User: How can a nanobody grip a surface where loop prolines and leucines, which offer mostly carbon, lie among polar side chains and backbone groups that need hydrogen-bond partners? The target is a thioesterase domain-containing protein from Mycobacterium.

Target sequence: MSYEPGPGAYNFAQLSGGSMAEMLDQTATHCGSLATGCPCPTLSMSVTILRAGTAKSYVATGRILKLTKTNAVLGADLDDDSGRRIATITVVSQLITDLGRLG

Starting nanobody: QVQLQESGGGLVQAGGSLRLSCAASGSSSSLNDMGWYRQAPGKLRELVAAINSNGNPYYADSVKGRFTISRDNAKNTVYLQMNSLKAEDTAVYYCNAVDYDGYPYKGYWGQGTQVTVSS

Folding the sequences together gives this model.
Amino acid sequence: MSYEPGPGAYNFAQLSGGSMAEMLDQTATHCGSLATGCPCPTLSMSVTILRAGTAKSYVATGRILKLTKTNAVLGADLDDDSGRRIATITVVSQLITDLGRLG
Amino acid sequence: QVQLQESGGGLVQAGGSLRLSCAASGSSSSLNDMGWYRQAPGKLRELVAAINSNGNPYYADSVKGRFTISRDNAKNTVYLQMNSLKAEDTAVYYCNAVDYDGYPYKGYWGQGTQVTVSS
Repeated sequence: MSYEPGPGAYNFAQLSGGSMAEMLDQTATHCGSLATGCPCPTLSMSVTILRAGTAKSYVATGRILKLTKTNAVLGADLDDDSGRRIATITVVSQLITDLGRLG
Repeated sequence: QVQLQESGGGLVQAGGSLRLSCAASGSSSSLNDMGWYRQAPGKLRELVAAINSNGNPYYADSVKGRFTISRDNAKNTVYLQMNSLKAEDTAVYYCNAVDYDGYPYKGYWGQGTQVTVSS
């Protein structure tokens, strides 16, 4: 899954750690939702920043690490347009299969 | 208890447009993530678009550039503007909302609204 930072990225010359975390979290959780057809809201995440994000564009790649009945453990990697690893994330999400609907 | 009600589905010619709406009602005002999923007969339900409380959208590749998700947080309503519709967009479209107030998170689904694209 490729990703280019939107106009809301605060510093295009250097991505902030918070911007990387948001981008990686969204990539991981949407990868989970695409695979399962269920929302995968984040319970916890761990981001490791390996390099400054100074490129014009990036590729974020999501992964499913584990699915259970109630959770998805997800990951994502952020690479710059030169193929260098910028950051990585692990996410534990809740897997929402049904629940709460009364209609 | 939160209830989601979709509207705006129907029959439309290929290349046409529809706008879906989904209004949340009930006691909760803390809905964080909202989105649209679709399911065609014989297929798995798939994510179409999602939007967080900050207004940051996400789109499946199959709809990017044709569909636009937006939300009105004051009304707890999410919208899906669907342009350049294709036969493969035919499905039941479900609204979803996630309430992050408490653990485990509560997820809500609407009843679905049919979108049919004819050639």

Reply: It has to cover nonpolar patches without stranding polar groups. Here the binder's CDR2 faces a target helix bearing Glu22 and His30, CDR3 lies over the target's Pro39, Pro41 and Leu43, and the framework reaches its Leu34, Gly37 and Cys38. Numbering is sequential along each chain, not by an antibody scheme. All structures and binding effects here are computed, not measured.

User: With the starting design as the current lead, what does V98K do? Val98 in CDR3 rests on the target's Pro39, Pro41 and Ile96.

Reply: The variant is predicted to bind much worse, and no reliable pose emerges. Lysine probably brings a charge into a nonpolar patch that cannot compensate it.

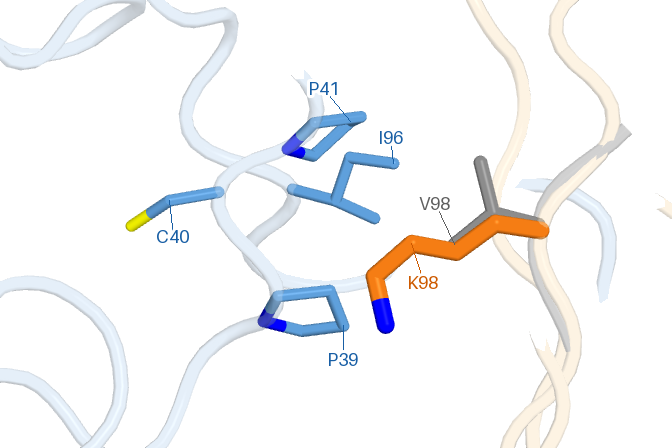
V98K on the lead's pose near the target's Pro39, Pro41 and Ile96, with the old side chain gray, the new one orange and target residues blue. The close-ups each come from a single predicted structure, whose polar contacts are dashed; the text counts only contacts that most of the models share.

User: And D101E? Asp101, also in CDR3, has no lasting contact with the target.

Reply: Predicted binding is essentially unchanged. Glutamate finds no partner either, so the extra methylene seems to matter little. Asp101 stays.

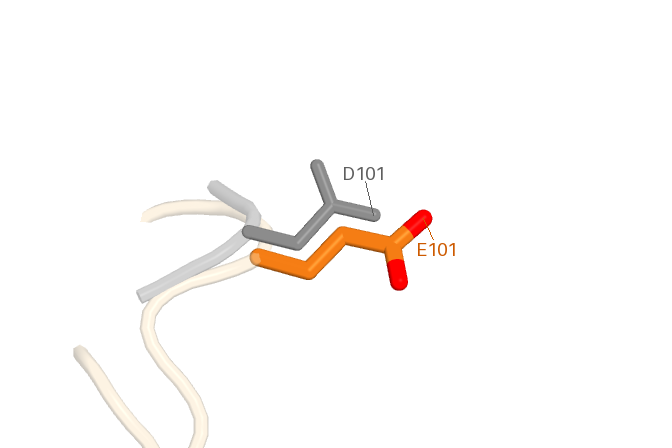
D101E, with no target residue close enough to draw.

User: Tyr108 in CDR3 also lacks a steady contact. What about Y108D?

Reply: Predicted binding is much weaker, with no dependable placement. The contacts do not explain this, though the ring may support the loop's shape.

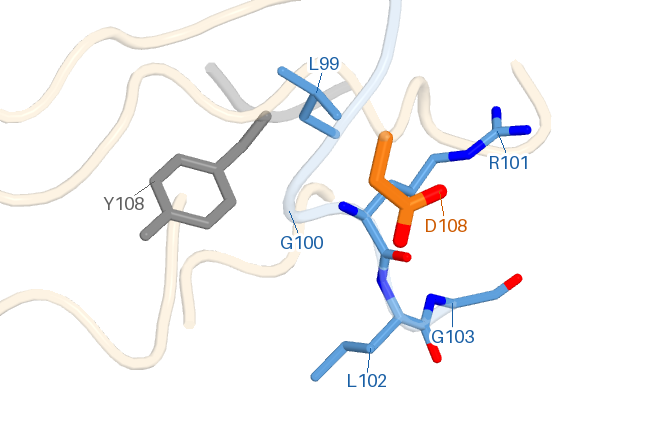
Y108D on the lead's pose, near target residues Leu99 to Gly103.

User: Y105D changes a CDR3 tyrosine that lies against the target's Pro41, Leu43 and Gln94. It also hydrogen-bonds to the Thr42 backbone and, through its own backbone, to Gln94.

Reply: This one is predicted to bind far worse, and its position is uncertain. A short, charged aspartate is unlikely to cover the surface that the ring spans.

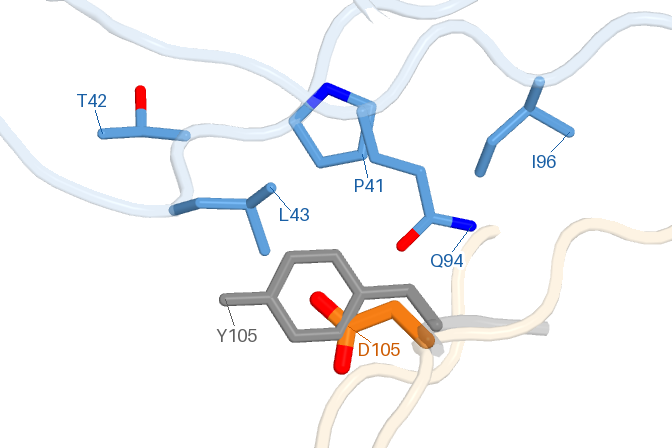
Y105D on the lead's pose, by the target's Pro41, Thr42, Leu43 and Gln94.

User: Its neighbor Lys106 only grazes the target's Ile96. How does K106W fare?

Reply: Predicted binding is much weaker, and no convincing complex forms. So light a contact explains little; tryptophan may crowd the interface or disturb the loop.

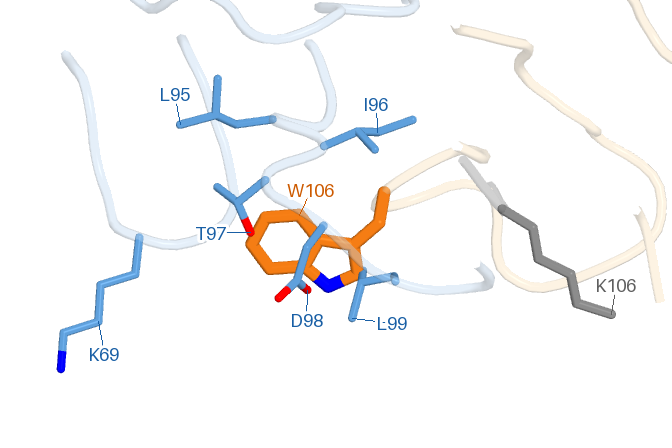
K106W on the lead's pose, near the target's Lys69, Ile96 and Asp98.

User: What about D33E with G107I? Asp33 in CDR1 holds no steady contact, and Gly107 in CDR3 brushes the target's Ile96.

Reply: The pair is predicted to bind better and becomes the current lead. Glu33 lies against the target's His30 and hydrogen-bonds to it, while Ile107 meets Pro39. In CDR2, Asn52 and Asn54 gain hydrogen bonds to the target's Glu22, and the Asn56 backbone gains one to Gln26. Longer reach and added nonpolar contact could both help, but their shares cannot be separated.

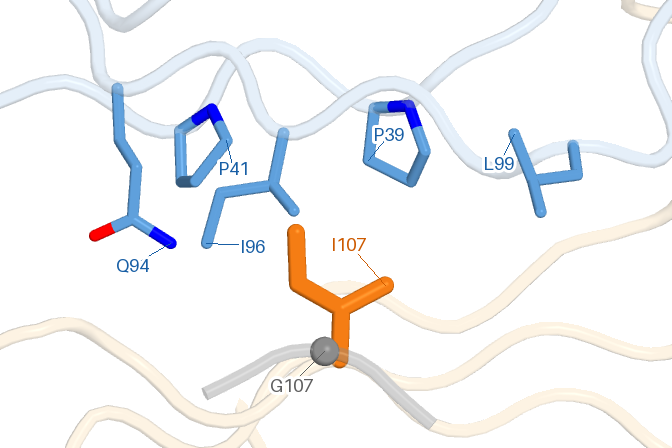
G107I near the target's Pro39, Pro41 and Ile96.

User: Now Y58T with P104H. Tyr58 in CDR2 covers the target's Met1, His30 and Leu34, while Pro104 in CDR3 just reaches Gln94.

Reply: Against the new lead, predicted binding is far weaker, with no trustworthy pose. Threonine offers less surface than a ring, and losing proline may loosen CDR3. Either could be responsible.

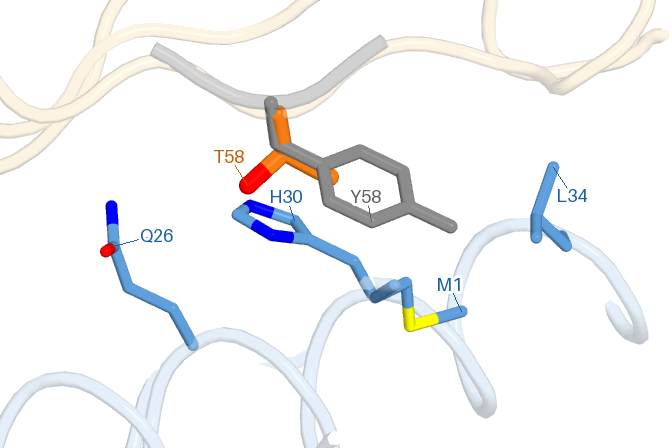
Y58T on the lead's pose, by the target's Met1, His30 and Leu34.

User: And N96G with Y103I, both in CDR3? Asn96 skims the target's Pro39, and Tyr103 leans on Leu43.

Reply: The variant is predicted to bind much worse, and its pose is unresolved. Glycine may make the loop's base too flexible, or branched isoleucine may fit the target's Leu43 less well than a flat ring.

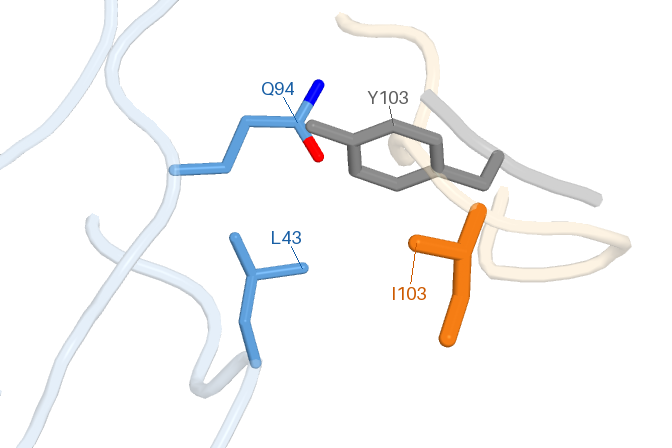
Y103I beside the target's Leu43 and Gln94.

User: What happens with A50M, Y58L and Y100F? Ala50 in CDR2 touches the target's His30, Tyr58 covers Met1, His30 and Leu34, and Tyr100 in CDR3 sits on Pro41.

Reply: Predicted binding is much weaker. Met50 only grazes the target's Ser33, Leu58 keeps Met1 and His30 but loses Leu34, and Phe100 stays on Pro41. Ile107 gains contact with the target's Ile96, but Glu33 loses both its packing and its hydrogen bond with His30. Disruption around that histidine is a plausible cause, though no single replacement can be blamed.

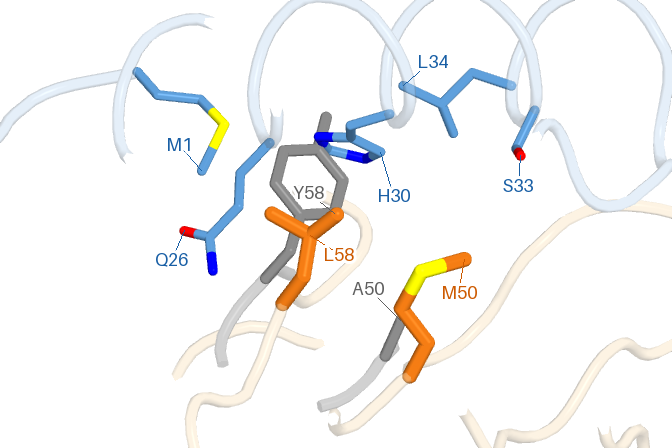
Y58L and A50M near the target's Met1, His30, Ser33 and Leu34.

User: Consider E33N, A50D and N56S. Glu33 bonds to the target's His30, Ala50 touches it too, and Asn56 bonds to Glu22 and, by its backbone, to Gln26.

Reply: Together they are predicted to bind far worse, leaving no credible pose. The shorter side chains at 33 and 56 may fall short of their partners, and Asp50 may bury a charge.

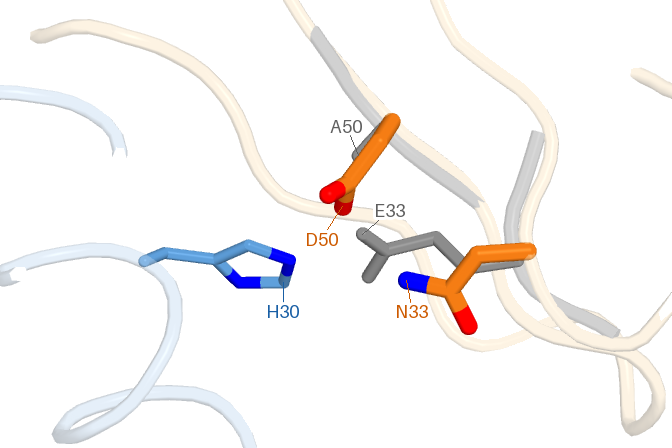
E33N and A50D on the lead's pose, by the target's His30.

User: Y58F removes just the hydroxyl from the ring on the target's Met1, His30 and Leu34. What follows?

Reply: Predicted binding is stronger, making this the current lead. Phe58 keeps all three contacts. The hydroxyl had no hydrogen bond to the target, so removing it may spare the cost of stripping away its water. The gain comes although Ala50 loses contact with His30, and the bonds from Asn54 to Glu22 and the Asn56 backbone to Gln26 disappear.

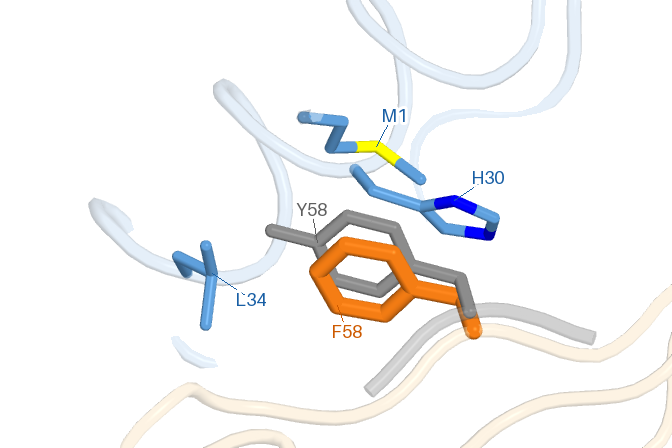
Y58F with the target's Met1, His30 and Leu34.

User: What does Y100R do, given that Tyr100 sits on the target's Pro41?

Reply: It is predicted to bind much worse, with no settled pose. In this lead, a flexible, charged side chain may be a poor substitute for the ring against proline.

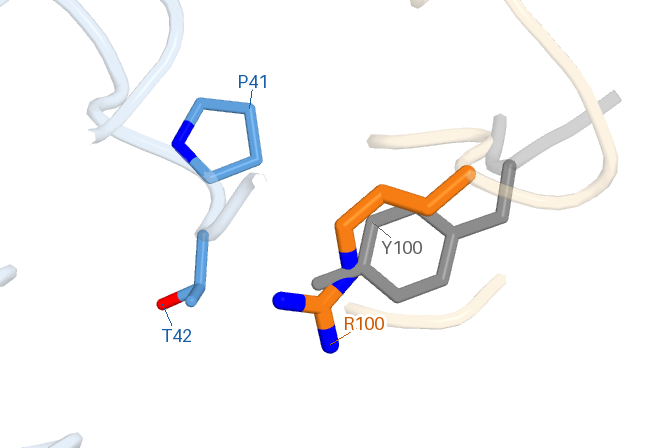
Y100R on the lead's pose, near the target's Pro41 and Thr42.

User: And E33G, N56D and Y100W together? The old residues bond to the target's His30, bond to Glu22 and rest on Pro41, respectively.

Reply: Predicted binding is far weaker, and the placement is unreliable. Glycine cannot keep the side-chain bond to His30, and Asp56 would face a like charge in Glu22. Tryptophan's own effect is unknown.

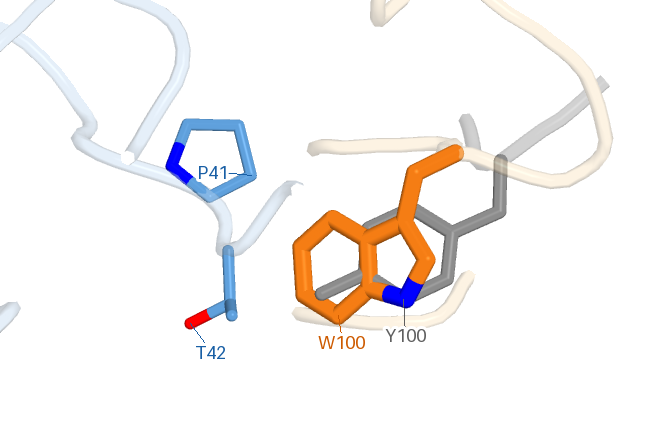
Y100W on the lead's pose, near the target's Pro41 and Thr42.

User: How about V98W, Y100R and I107A? In the current lead, Val98 touches the target's Pro39 and Pro41, Tyr100 touches Pro41, and Ile107 touches Pro39.

Reply: This variant is predicted to bind better and takes over as the current lead. Trp98 lies on both prolines, Arg100 hydrogen-bonds to the target's Thr42 backbone, and Ala107 contacts Ile96. Tyr105 gives up its own bond to Thr42, and the binder's Tyr37 loses Pro39.

Since Y100R alone weakens predicted binding, context evidently matters. Perhaps tryptophan takes over covering Pro41, alanine makes room for it, and arginine is freed for a polar role. The gain belongs to the set.

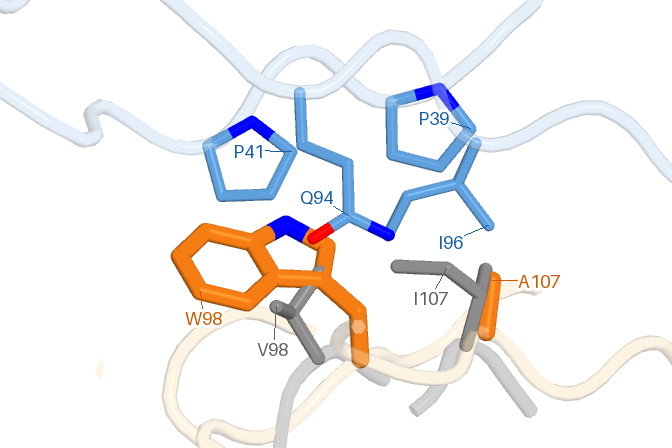
V98W and I107A near the target's Pro39, Pro41 and Ile96.

User: With that lead, what about K106F? Lys106 still only grazes the target's Ile96.

Reply: Predicted binding is much weaker, without a dependable pose. Both aromatics tried here fare badly, which the contacts leave unexplained. Lysine may suit a position exposed to water.

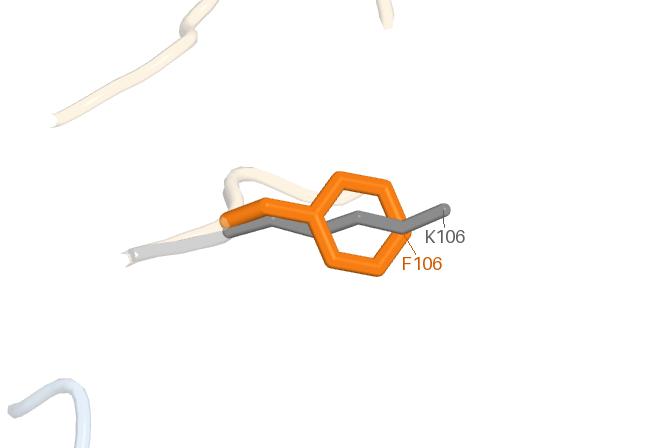
K106F on the lead's pose, with no target residue close enough to draw.

User: Take F58Y, Y103A and Y105H. Phe58 covers the target's Met1, His30 and Leu34, and Tyr103 meets Leu43. Tyr105 spans Pro41, Leu43 and Gln94, with its backbone bonded to Gln94.

Reply: The combination is predicted to bind far worse and has no clear pose. It restores the hydroxyl disfavored earlier and shrinks both residues covering the target's Leu43, so several losses may add up.

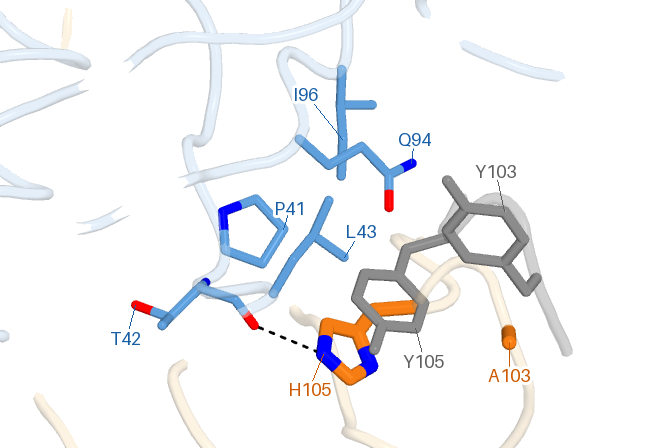
Y105H and Y103A near the target's Pro41, Leu43 and Gln94.

User: What does Y105N do alone, at that same contact with the target's Pro41, Leu43 and Gln94?

Reply: Predicted binding is much weaker, and the pose is uncertain. Asparagine is neutral, so aspartate's charge probably is not the whole explanation for the earlier result. Both remove the broad ring.

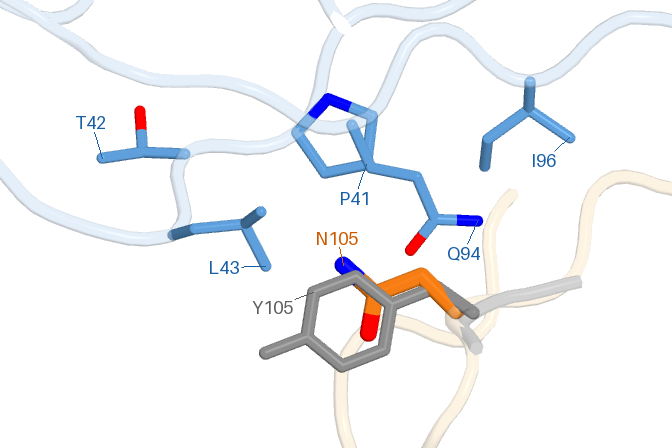
Y105N on the lead's pose, by the target's Pro41, Leu43 and Gln94.

User: And E33Y, N56Q and F58L? Glu33 bonds to the target's His30, Asn56 bonds to Glu22, and Phe58 covers Met1, His30 and Leu34.

Reply: They are predicted to bind much worse, with no reliable arrangement. Both hydrogen-bonding residues change shape and a ring is lost, so the fit along the helix may suffer in several places.

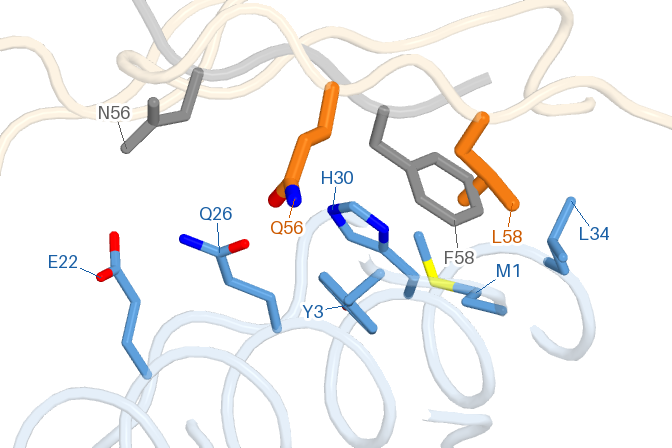
F58L and N56Q near the target's Met1, Glu22, His30 and Leu34.

User: What about N52A? Asn52 in CDR2 now only brushes the target's Gln26.

Reply: Predicted binding is about the same. Ala52 makes no steady contact, while Asn54 regains its bond to the target's Glu22, perhaps offsetting any small loss. The current lead keeps Asn52.

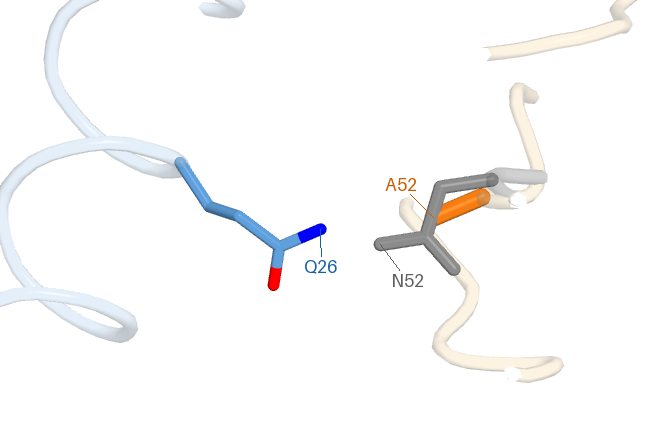
N52A near the target's Gln26.

User: Which design comes out best overall?

Reply: The one carrying D33E, Y58F, V98W, Y100R and, by way of isoleucine, G107A. It is predicted to bind far better than the start, and its interface is modelled with confidence.

Final sequence: QVQLQESGGGLVQAGGSLRLSCAASGSSSSLNEMGWYRQAPGKLRELVAAINSNGNPFYADSVKGRFTISRDNAKNTVYLQMNSLKAEDTAVYYCNAWDRDGYPYKAYWGQGTQVTVSS

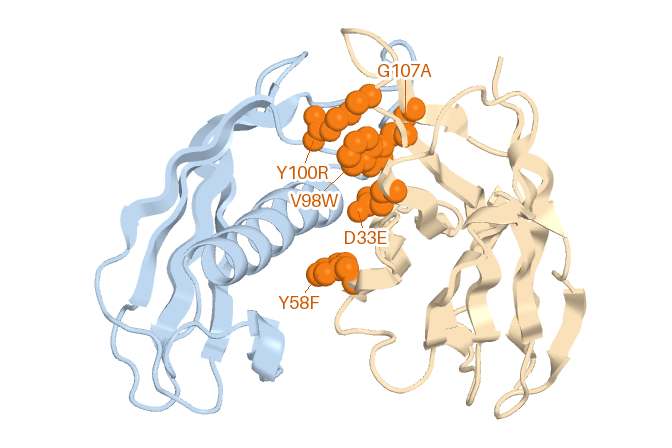
The final complex, with the target pale blue, the binder pale orange and side chains that differ from the start as orange spheres.

User: So what does this target want from a binder?

Reply: The predictions favor aromatic rings on its nonpolar patches, with hydrogen bonds alongside. The binder's Phe58 covers the target's Met1, His30 and Leu34, and does better without a hydroxyl. Tyr105 spans Pro41, Leu43 and Gln94, with Tyr103 also on Leu43. Trp98 covers Pro39 and Pro41, favored as a set with small Ala107 on Ile96 and Arg100 bonded to the Thr42 backbone. Along the helix, Glu33 reaches the target's His30 and Asn56 reaches Glu22, though neither is varied alone.

The binder's framework contributes too, although it goes untested. Tyr37 lies on the target's Gly37 and Cys38, Leu47 on His30, Ser33 and Leu34, and Trp109 on Pro39 and Asp98. Arg45 bonds to the target's Gly37 backbone and forms a salt bridge with Asp98.

On the binder, the predictions argue against lysine at 98, small polar residues at 105, aromatics at 106, aspartate at 108, and arginine at 100 without its companion replacements. They also favor caution with CDR3 residues that make little contact, since some of these tolerate replacement poorly.